Client: Which surface of the target does this binder cover? The target is a head-tail connector protein from Lactobacillales, possibly one domain of it, and the binder is a minibinder of 76 residues.
Target: MLRPDVVQQLKARMRISHDSEDEYLDSLITASFAYLKRRCGDFSIDDIDENYVGKELVLERAKYTYEGNLEYFDENYQMMIHALSFDLGVEANEETL
Starting binder: SDDERRRAEEFFRTLSRLYGQWQSAMLAGDLDGAERVVDAMSEYLDATTAISPELAAFLQRMIDKLRAMVEAARAA

Structure prediction before any mutation:
């Protein structure tokens, strides 16, 4: 499991009290982080140097995937996604606006 | 709380819908419409209590840049 702390934060967000899906939740976080880095540019979700907005988006996308609602994520968060892309700079994703 | 998270999600969804309207106005060349949408986004952000001040400041910077894009399009 790559990010046990982030898995616990996701579980708290979704009010999950068991440990039986922790590896699955870790995989959702990893997939969502990869997606948002591709879309917006590089950022960290580690506690010491984390990007607050980026981490919120990663956790929300993971939650949407877990709840079967991934198809609605982009439309519900497109302002936040574009704001993050703009904040992270021009290097990767300005043309995806 | 669940109510706080639901209010925040509603805020993000509404702001994203306004962003989509701004994009459509810009694509149509409707710069007066685009400016009205930026004004609506700013008013909505100013009125909200659903998000932290730090996130509000971050979103205000983005709204300011959307307004600057409308101004740049007018000058072209």
């Amino acid at each position: 499991m790559l990010r046990p702390d982030v898995v616990q934060q996701l579980k708290a967000r979704m009010r999950i009290s068991h440990d039986s899906e922790d590896e699955y939740l870790d995989s959702l976080i990893t997939a969502s982080f990869a997606y948002l880095k591709r879309r917006c540019g590089d950022f960290s979700i580690d506690d010491i140097d984390e990007n607050y907005v980026g981490k919120e988006l990663v956790l929300e996308r993971a939650k949407y995937t877990y709840e079967g609602n991934l198809e609605y994520f982009d439309e519900n968060y497109q302002m936040m996604i574009h704001a993050l892309s703009f904040d992270l700079g021009v290097e990767a994703n300005e043309e995806t606006l | 709380s669940d109510d706080e998270r639901r209010r925040a999600e509603e805020f993000f969804r509404t702001l994203s819908r306004l962003y989509g309207q701004w994009q459509s106005a810009m694509l149509a060349g409707d710069l007066d419409g685009a400016e009205r949408v930026v004004d609506a986004m700013s008013e909505y952000l100013d009125a909200t209590t659903a998000i932290s001040p730090e996130l509000a400041a971050f979103l205000q910077r983005m709204i300011d840049k959307l307004r600057a894009m409308v101004e740049a399009a007018r000058a072209a």

Consultant: It covers a mostly helical face. The middle is greasy, built from the target's Val53, Met79, Met80, Ala83 and Phe86. Around it lie polar and charged residues: Arg15, Glu60, Tyr64, Asn76, Gln78, His82 and Asp87. The binder lays helices 1 and 3 across this face, and helix 2 adds Met41 against Met79. Every verdict on binding here rests on a computed estimate of the interface, and the structures are modelled too, so nothing is measured.

Client: Start with helix 1, where the binder's Arg13 packs against the target's Asn76. If R13T were the only difference from the working design, would binding remain the same?

Consultant: No, it is predicted to decrease. Thr13 still packs on Asn76, but the salt bridge between the binder's Arg61 and the target's Asp87 disappears from the model. Losing a long, positively charged side chain may be part of the cost. The starting binder remains the working design.

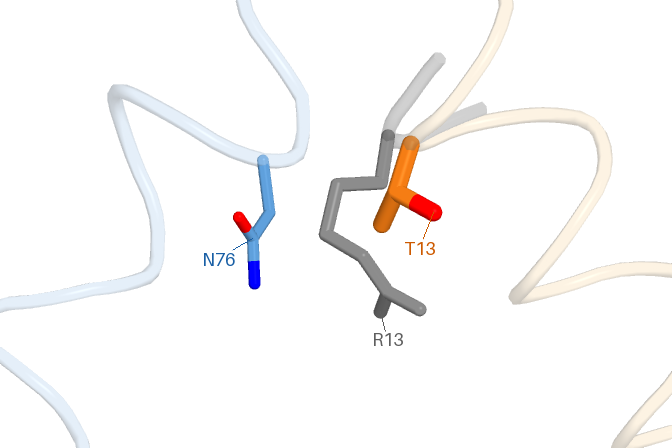
R13T beside the target's Asn76, with the old side chain in gray, the new one in orange and the target's residue in blue. These views use one predicted model apiece and draw its polar contacts as dashes; the text follows the consensus of the predictions, so the two can differ.

Client: That salt bridge comes from Arg61 on helix 3. Would R61M be a step backward for this binder?

Consultant: Yes, predicted binding worsens. Met61 has no steady contact with the target. Methionine carries no charge, so it cannot replace the salt bridge to Asp87, which probably explains the loss. Arg61 stays.

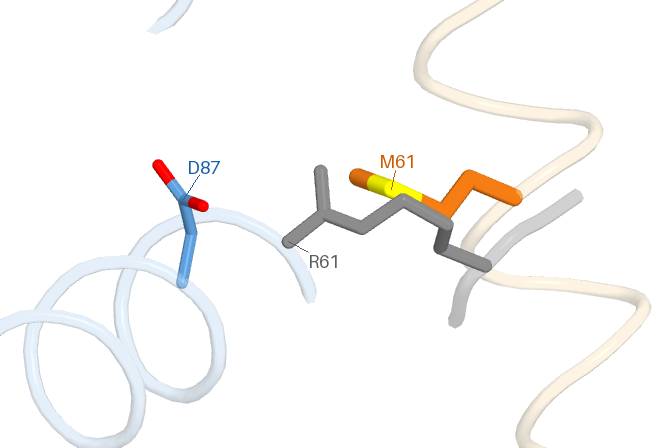
R61M near the target's Asp87.

Client: Back on helix 1, Ser16's side chain hydrogen-bonds to the backbone of the target's Asn76, Gln78 and Met79, and its own backbone bonds to Gln78. Does S16D weaken or strengthen the association with the target?

Consultant: It weakens it, and the predicted drop is large. The binder settles into a different pose, where Asp16 hydrogen-bonds to His82 and packs against it. A likely reason is that the bulkier, negatively charged side chain does not suit serine's snug place. Ser16 is kept.

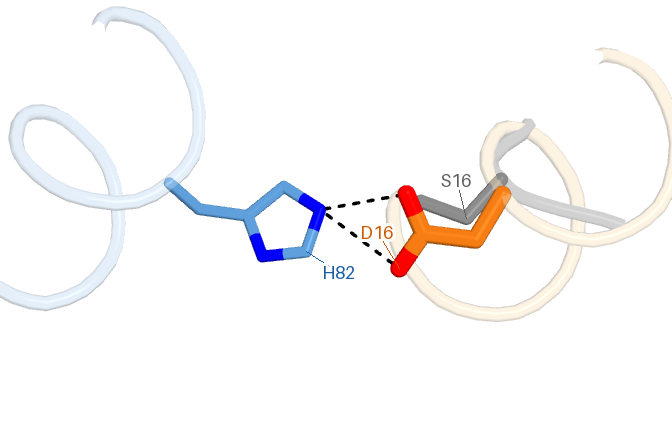
S16D near the target's His82, with the old binder laid onto the new pose.

Client: Return to Arg13, which packs on Asn76. Is R13H a good idea or a bad idea for binding?

Consultant: A bad idea: predicted affinity drops. His13 packs on Asn76 and even gains a hydrogen bond to it, so the local contacts don't explain the result. Histidine is shorter than arginine and mostly uncharged at neutral pH, which may matter, as it may for threonine. The working design is unchanged.

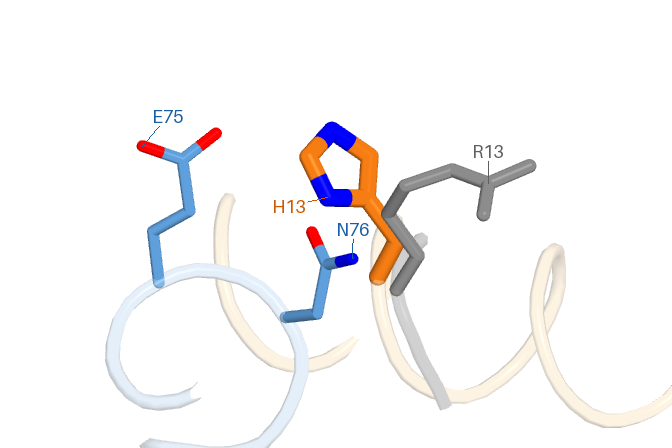
R13H beside the target's Glu75 and Asn76.

Client: Ser16 again, with its hydrogen bonds to the stretch from Asn76 to Met79. Does S16L compromise recognition of the target?

Consultant: Yes, recognition is badly compromised in the prediction. The model no longer settles on a trustworthy placement, so there are no new contacts to interpret. Leucine's side chain cannot form hydrogen bonds, and it is larger than serine's; either could be to blame. Serine stays.

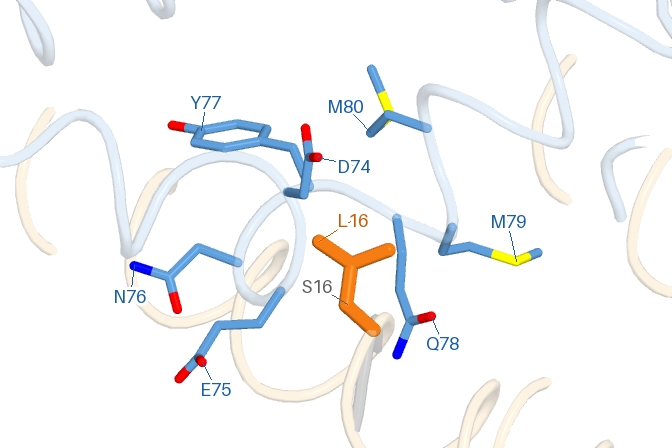
S16L laid onto the earlier design's pose, near the target's Asp74 to Met80.

Client: Glu9 on helix 1 hydrogen-bonds to the target's Tyr64 but sits close to Glu60, another negative charge. If E9R were the only difference from the working design, would binding remain the same?

Consultant: No, it is predicted to decrease sharply. Reversing the charge looks attractive beside Glu60, yet the variant has no reliable pose. The inference is that the acid's bond to Tyr64 is worth more than easing that repulsion. Glu9 remains.

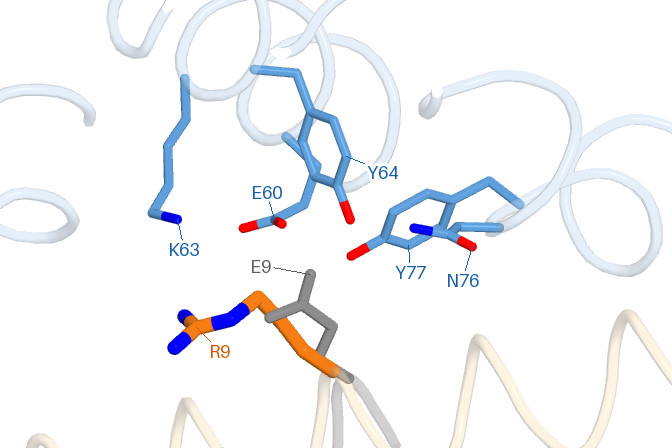
E9R near the target's Glu60, Lys63, Tyr64, Asn76 and Tyr77.

Client: What about removing the charge altogether at Glu9, with the same neighbours, Tyr64 and Glu60? Would E9L be a step backward?

Consultant: Yes, and a large one by prediction. Again the binder cannot be placed with confidence. Leucine has no polar group to offer Tyr64, which fits the idea that this position needs its acid. The working design carries on without the change.

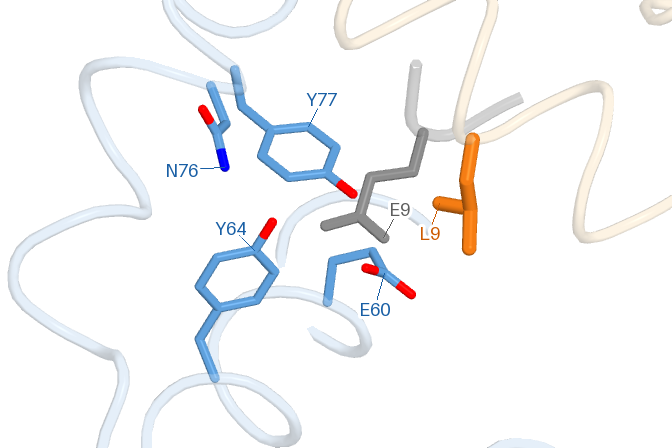
E9L near the target's Glu60, Tyr64, Asn76 and Tyr77.

Client: On helix 3, Phe58 packs on the target's Val53, Ala83 and Asp87, while Ala68 has no steady contact. Does F58V/A68S weaken or strengthen the association?

Consultant: It strengthens it, according to the prediction. Val58 still packs on Val53 and Ala83, though no longer on Asp87, and the binder's Leu55 now reaches Val53. Ser68 touches nothing steadily. A smaller greasy side chain may suit small neighbours better, but the substitutions come together, so the gain can't be assigned to either. Both are carried into the working design.

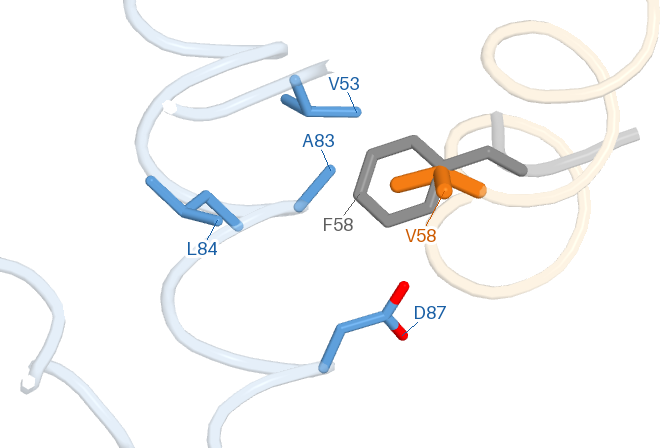
F58V, from the F58V/A68S design, near the target's Val53, Ala83, Leu84 and Asp87.

Client: Tyr19 on helix 1 packs on the target's Gln78, Met79 and His82. Is Y19N a good idea or a bad idea?

Consultant: A bad idea; predicted binding falls steeply, and no dependable pose emerges. Asparagine is small and polar, with no aromatic ring to cover those three residues, which is the probable cause. Tyr19 stays.

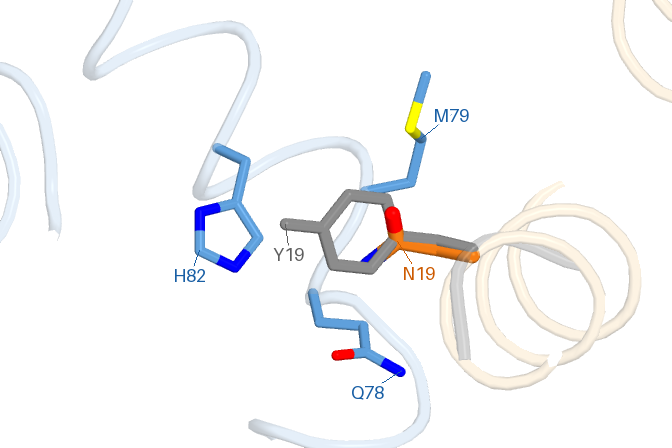
Y19N laid onto the earlier design's pose, near the target's Gln78, Met79 and His82.

Client: Met62 on helix 3 packs on Met79, His82, Ala83 and Phe86. Does M62Q compromise recognition of the target?

Consultant: Yes, severely, in the prediction. Gln62 keeps all four neighbours and adds a hydrogen bond to His82, and the binder's Met41 regains Met79. But Leu55 loses Val53, Val58 loses Ala83 and Leu59 loses Met80. Placing a polar amide among greasy side chains probably costs more than the new bond returns. Met62 is retained.

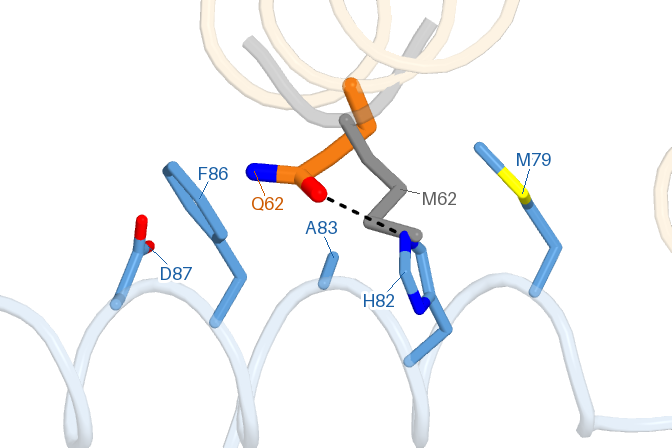
M62Q near the target's Met79, His82, Ala83, Phe86 and Asp87.

Client: In the working design Ser16 keeps its hydrogen bonds to Asn76, Gln78 and Met79 and also packs on Asn76. If S16P were the only difference, would binding remain the same?

Consultant: No, a large decrease is predicted, with no credible pose. Proline has no side-chain group for hydrogen bonding, and it tends to disrupt the middle of a helix, so either effect could be responsible. Serine holds its place.

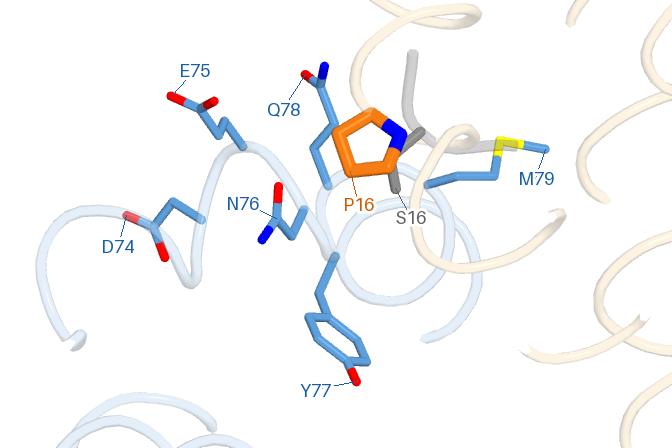
S16P laid onto the earlier design's pose, near the target's Asp74 to Met79.

Client: Ala57 lies near the start of helix 3 and has no steady contact with the target. Would A57P be a step backward?

Consultant: No, a step forward, by prediction. Pro57 doesn't touch the target either, but the binder's Ser52, in the loop before the helix, now hydrogen-bonds to the target's Tyr52. Proline is well tolerated in a helix's first turn, so it may steady this region, though that is only an inference. A57P joins the working design.

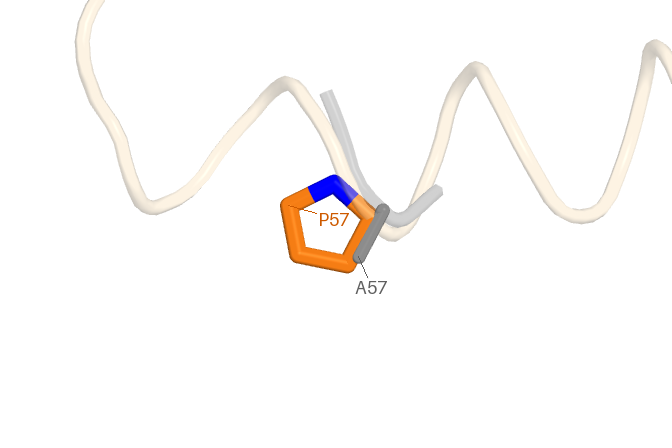
A57P near the start of helix 3, with no target residue close enough to be drawn.

Client: Gln23 and Leu27, towards the end of helix 1, also lack steady contacts. Does Q23L/L27K weaken or strengthen the association?

Consultant: It does neither; predicted binding is about the same. Leu23 and Lys27 remain out of contact, which is the simplest explanation. The pair is not carried forward.

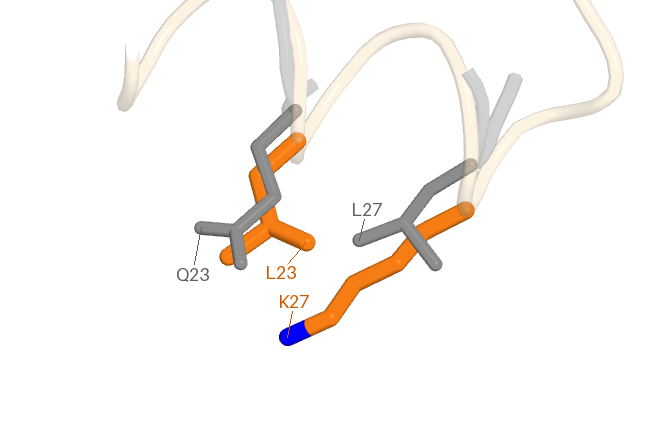
Q23L/L27K on helix 1, with no target residue close enough to be drawn.

Client: Asp2 forms a salt bridge with the target's Arg15 and packs on it, and the binder's Arg13 packs on Asn76. Is D2E/R13Y a good idea or a bad idea for binding?

Consultant: A bad idea, with a large predicted loss. Yet Glu2 keeps the salt bridge and packing, and Tyr13 still packs on Asn76, so the contacts don't explain it. Losing arginine's charge is a suspect, given the other variants there, but this design doesn't separate the two substitutions. Neither is adopted.

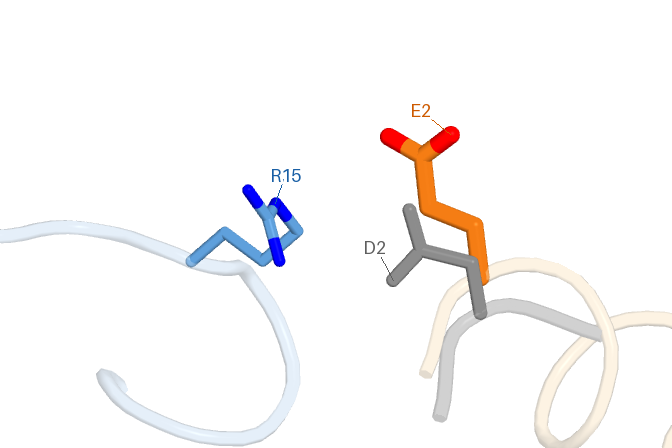
D2E, from the D2E/R13Y design, beside the target's Arg15.

Client: Met62 still packs on Met79, His82, Ala83 and Phe86. Does M62G compromise recognition of the target?

Consultant: Yes, profoundly, in the prediction. The pose shifts, and Gly62 has only marginal contact with Phe86 and Val90. Glycine has no side chain to fill the greasy space methionine occupied, a likely reason for the loss. Methionine stays.

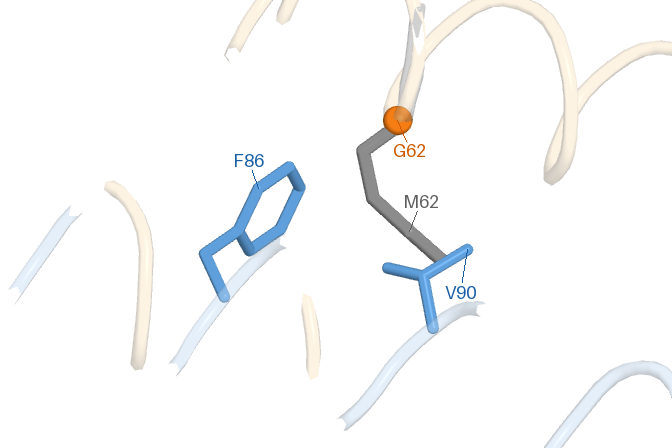
M62G near the target's Phe86 and Val90, with the old binder laid onto the new pose.

Client: Phe12 on helix 1 packs on the target's Tyr77 and Met80. If F12Q were the only difference from the working design, would binding remain the same?

Consultant: No, it is predicted to increase. Gln12 packs on the same two residues, and the backbone of the binder's Arg13 gains a hydrogen bond with that of Asn76. The binder's Arg5 loses a salt bridge with Glu56. Glutamine may suit a site that is only partly greasy, but the contacts give no decisive reason. F12Q is carried forward.

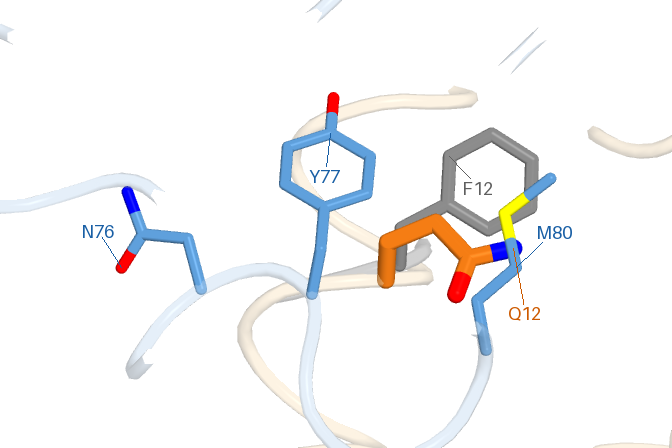
F12Q near the target's Asn76, Tyr77 and Met80.

Client: Which design is the best overall, and how does it compare with the start?

Consultant: It is the one carrying F12Q, A57P, F58V and A68S, predicted to bind far better than the starting binder.
Best design: SDDERRRAEEFQRTLSRLYGQWQSAMLAGDLDGAERVVDAMSEYLDATTAISPELAPVLQRMIDKLRSMVEAARAA

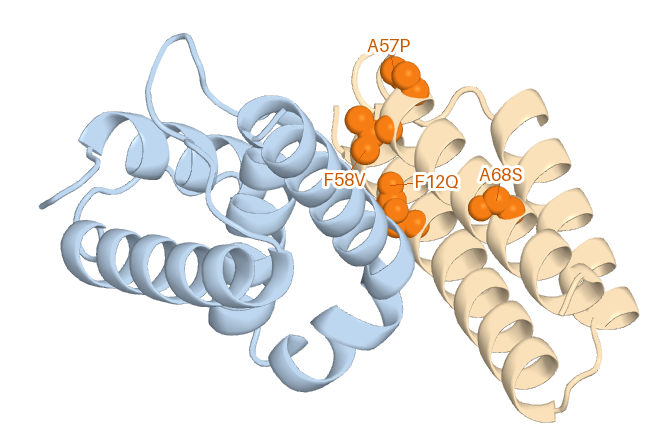
The whole complex, target in pale blue and binder in pale orange, with the side chains changed by F12Q, A57P, F58V and A68S as orange spheres.

Client: So what does this target want from a binder?

Consultant: The predictions favor a small serine at position 16, bonded to the stretch from Asn76 to Met79; aspartate, leucine and proline all fare far worse. They favor an acid at 9 for Tyr64, an aromatic at 19 over Gln78, Met79 and His82, and a greasy, flexible methionine at 62 among Met79, Ala83 and Phe86. Avoid a polar amide or an empty space at 62.

Arginine at 61 pairs with Asp87. Arginine is also preferred at 13, although contacts don't show why, and the tyrosine result there is clouded by D2E. At 12, glutamine is favored over phenylalanine. Valine at 58 looks suitable, but its benefit is not separated from that of A68S. Proline at 57 suggests that residues away from the target can still help, while the unchanged result for Q23L/L27K shows that many such changes may do nothing. Finally, don't judge a substitution by its new contacts alone: R13H and M62Q each gain a hydrogen bond and are still predicted to bind worse.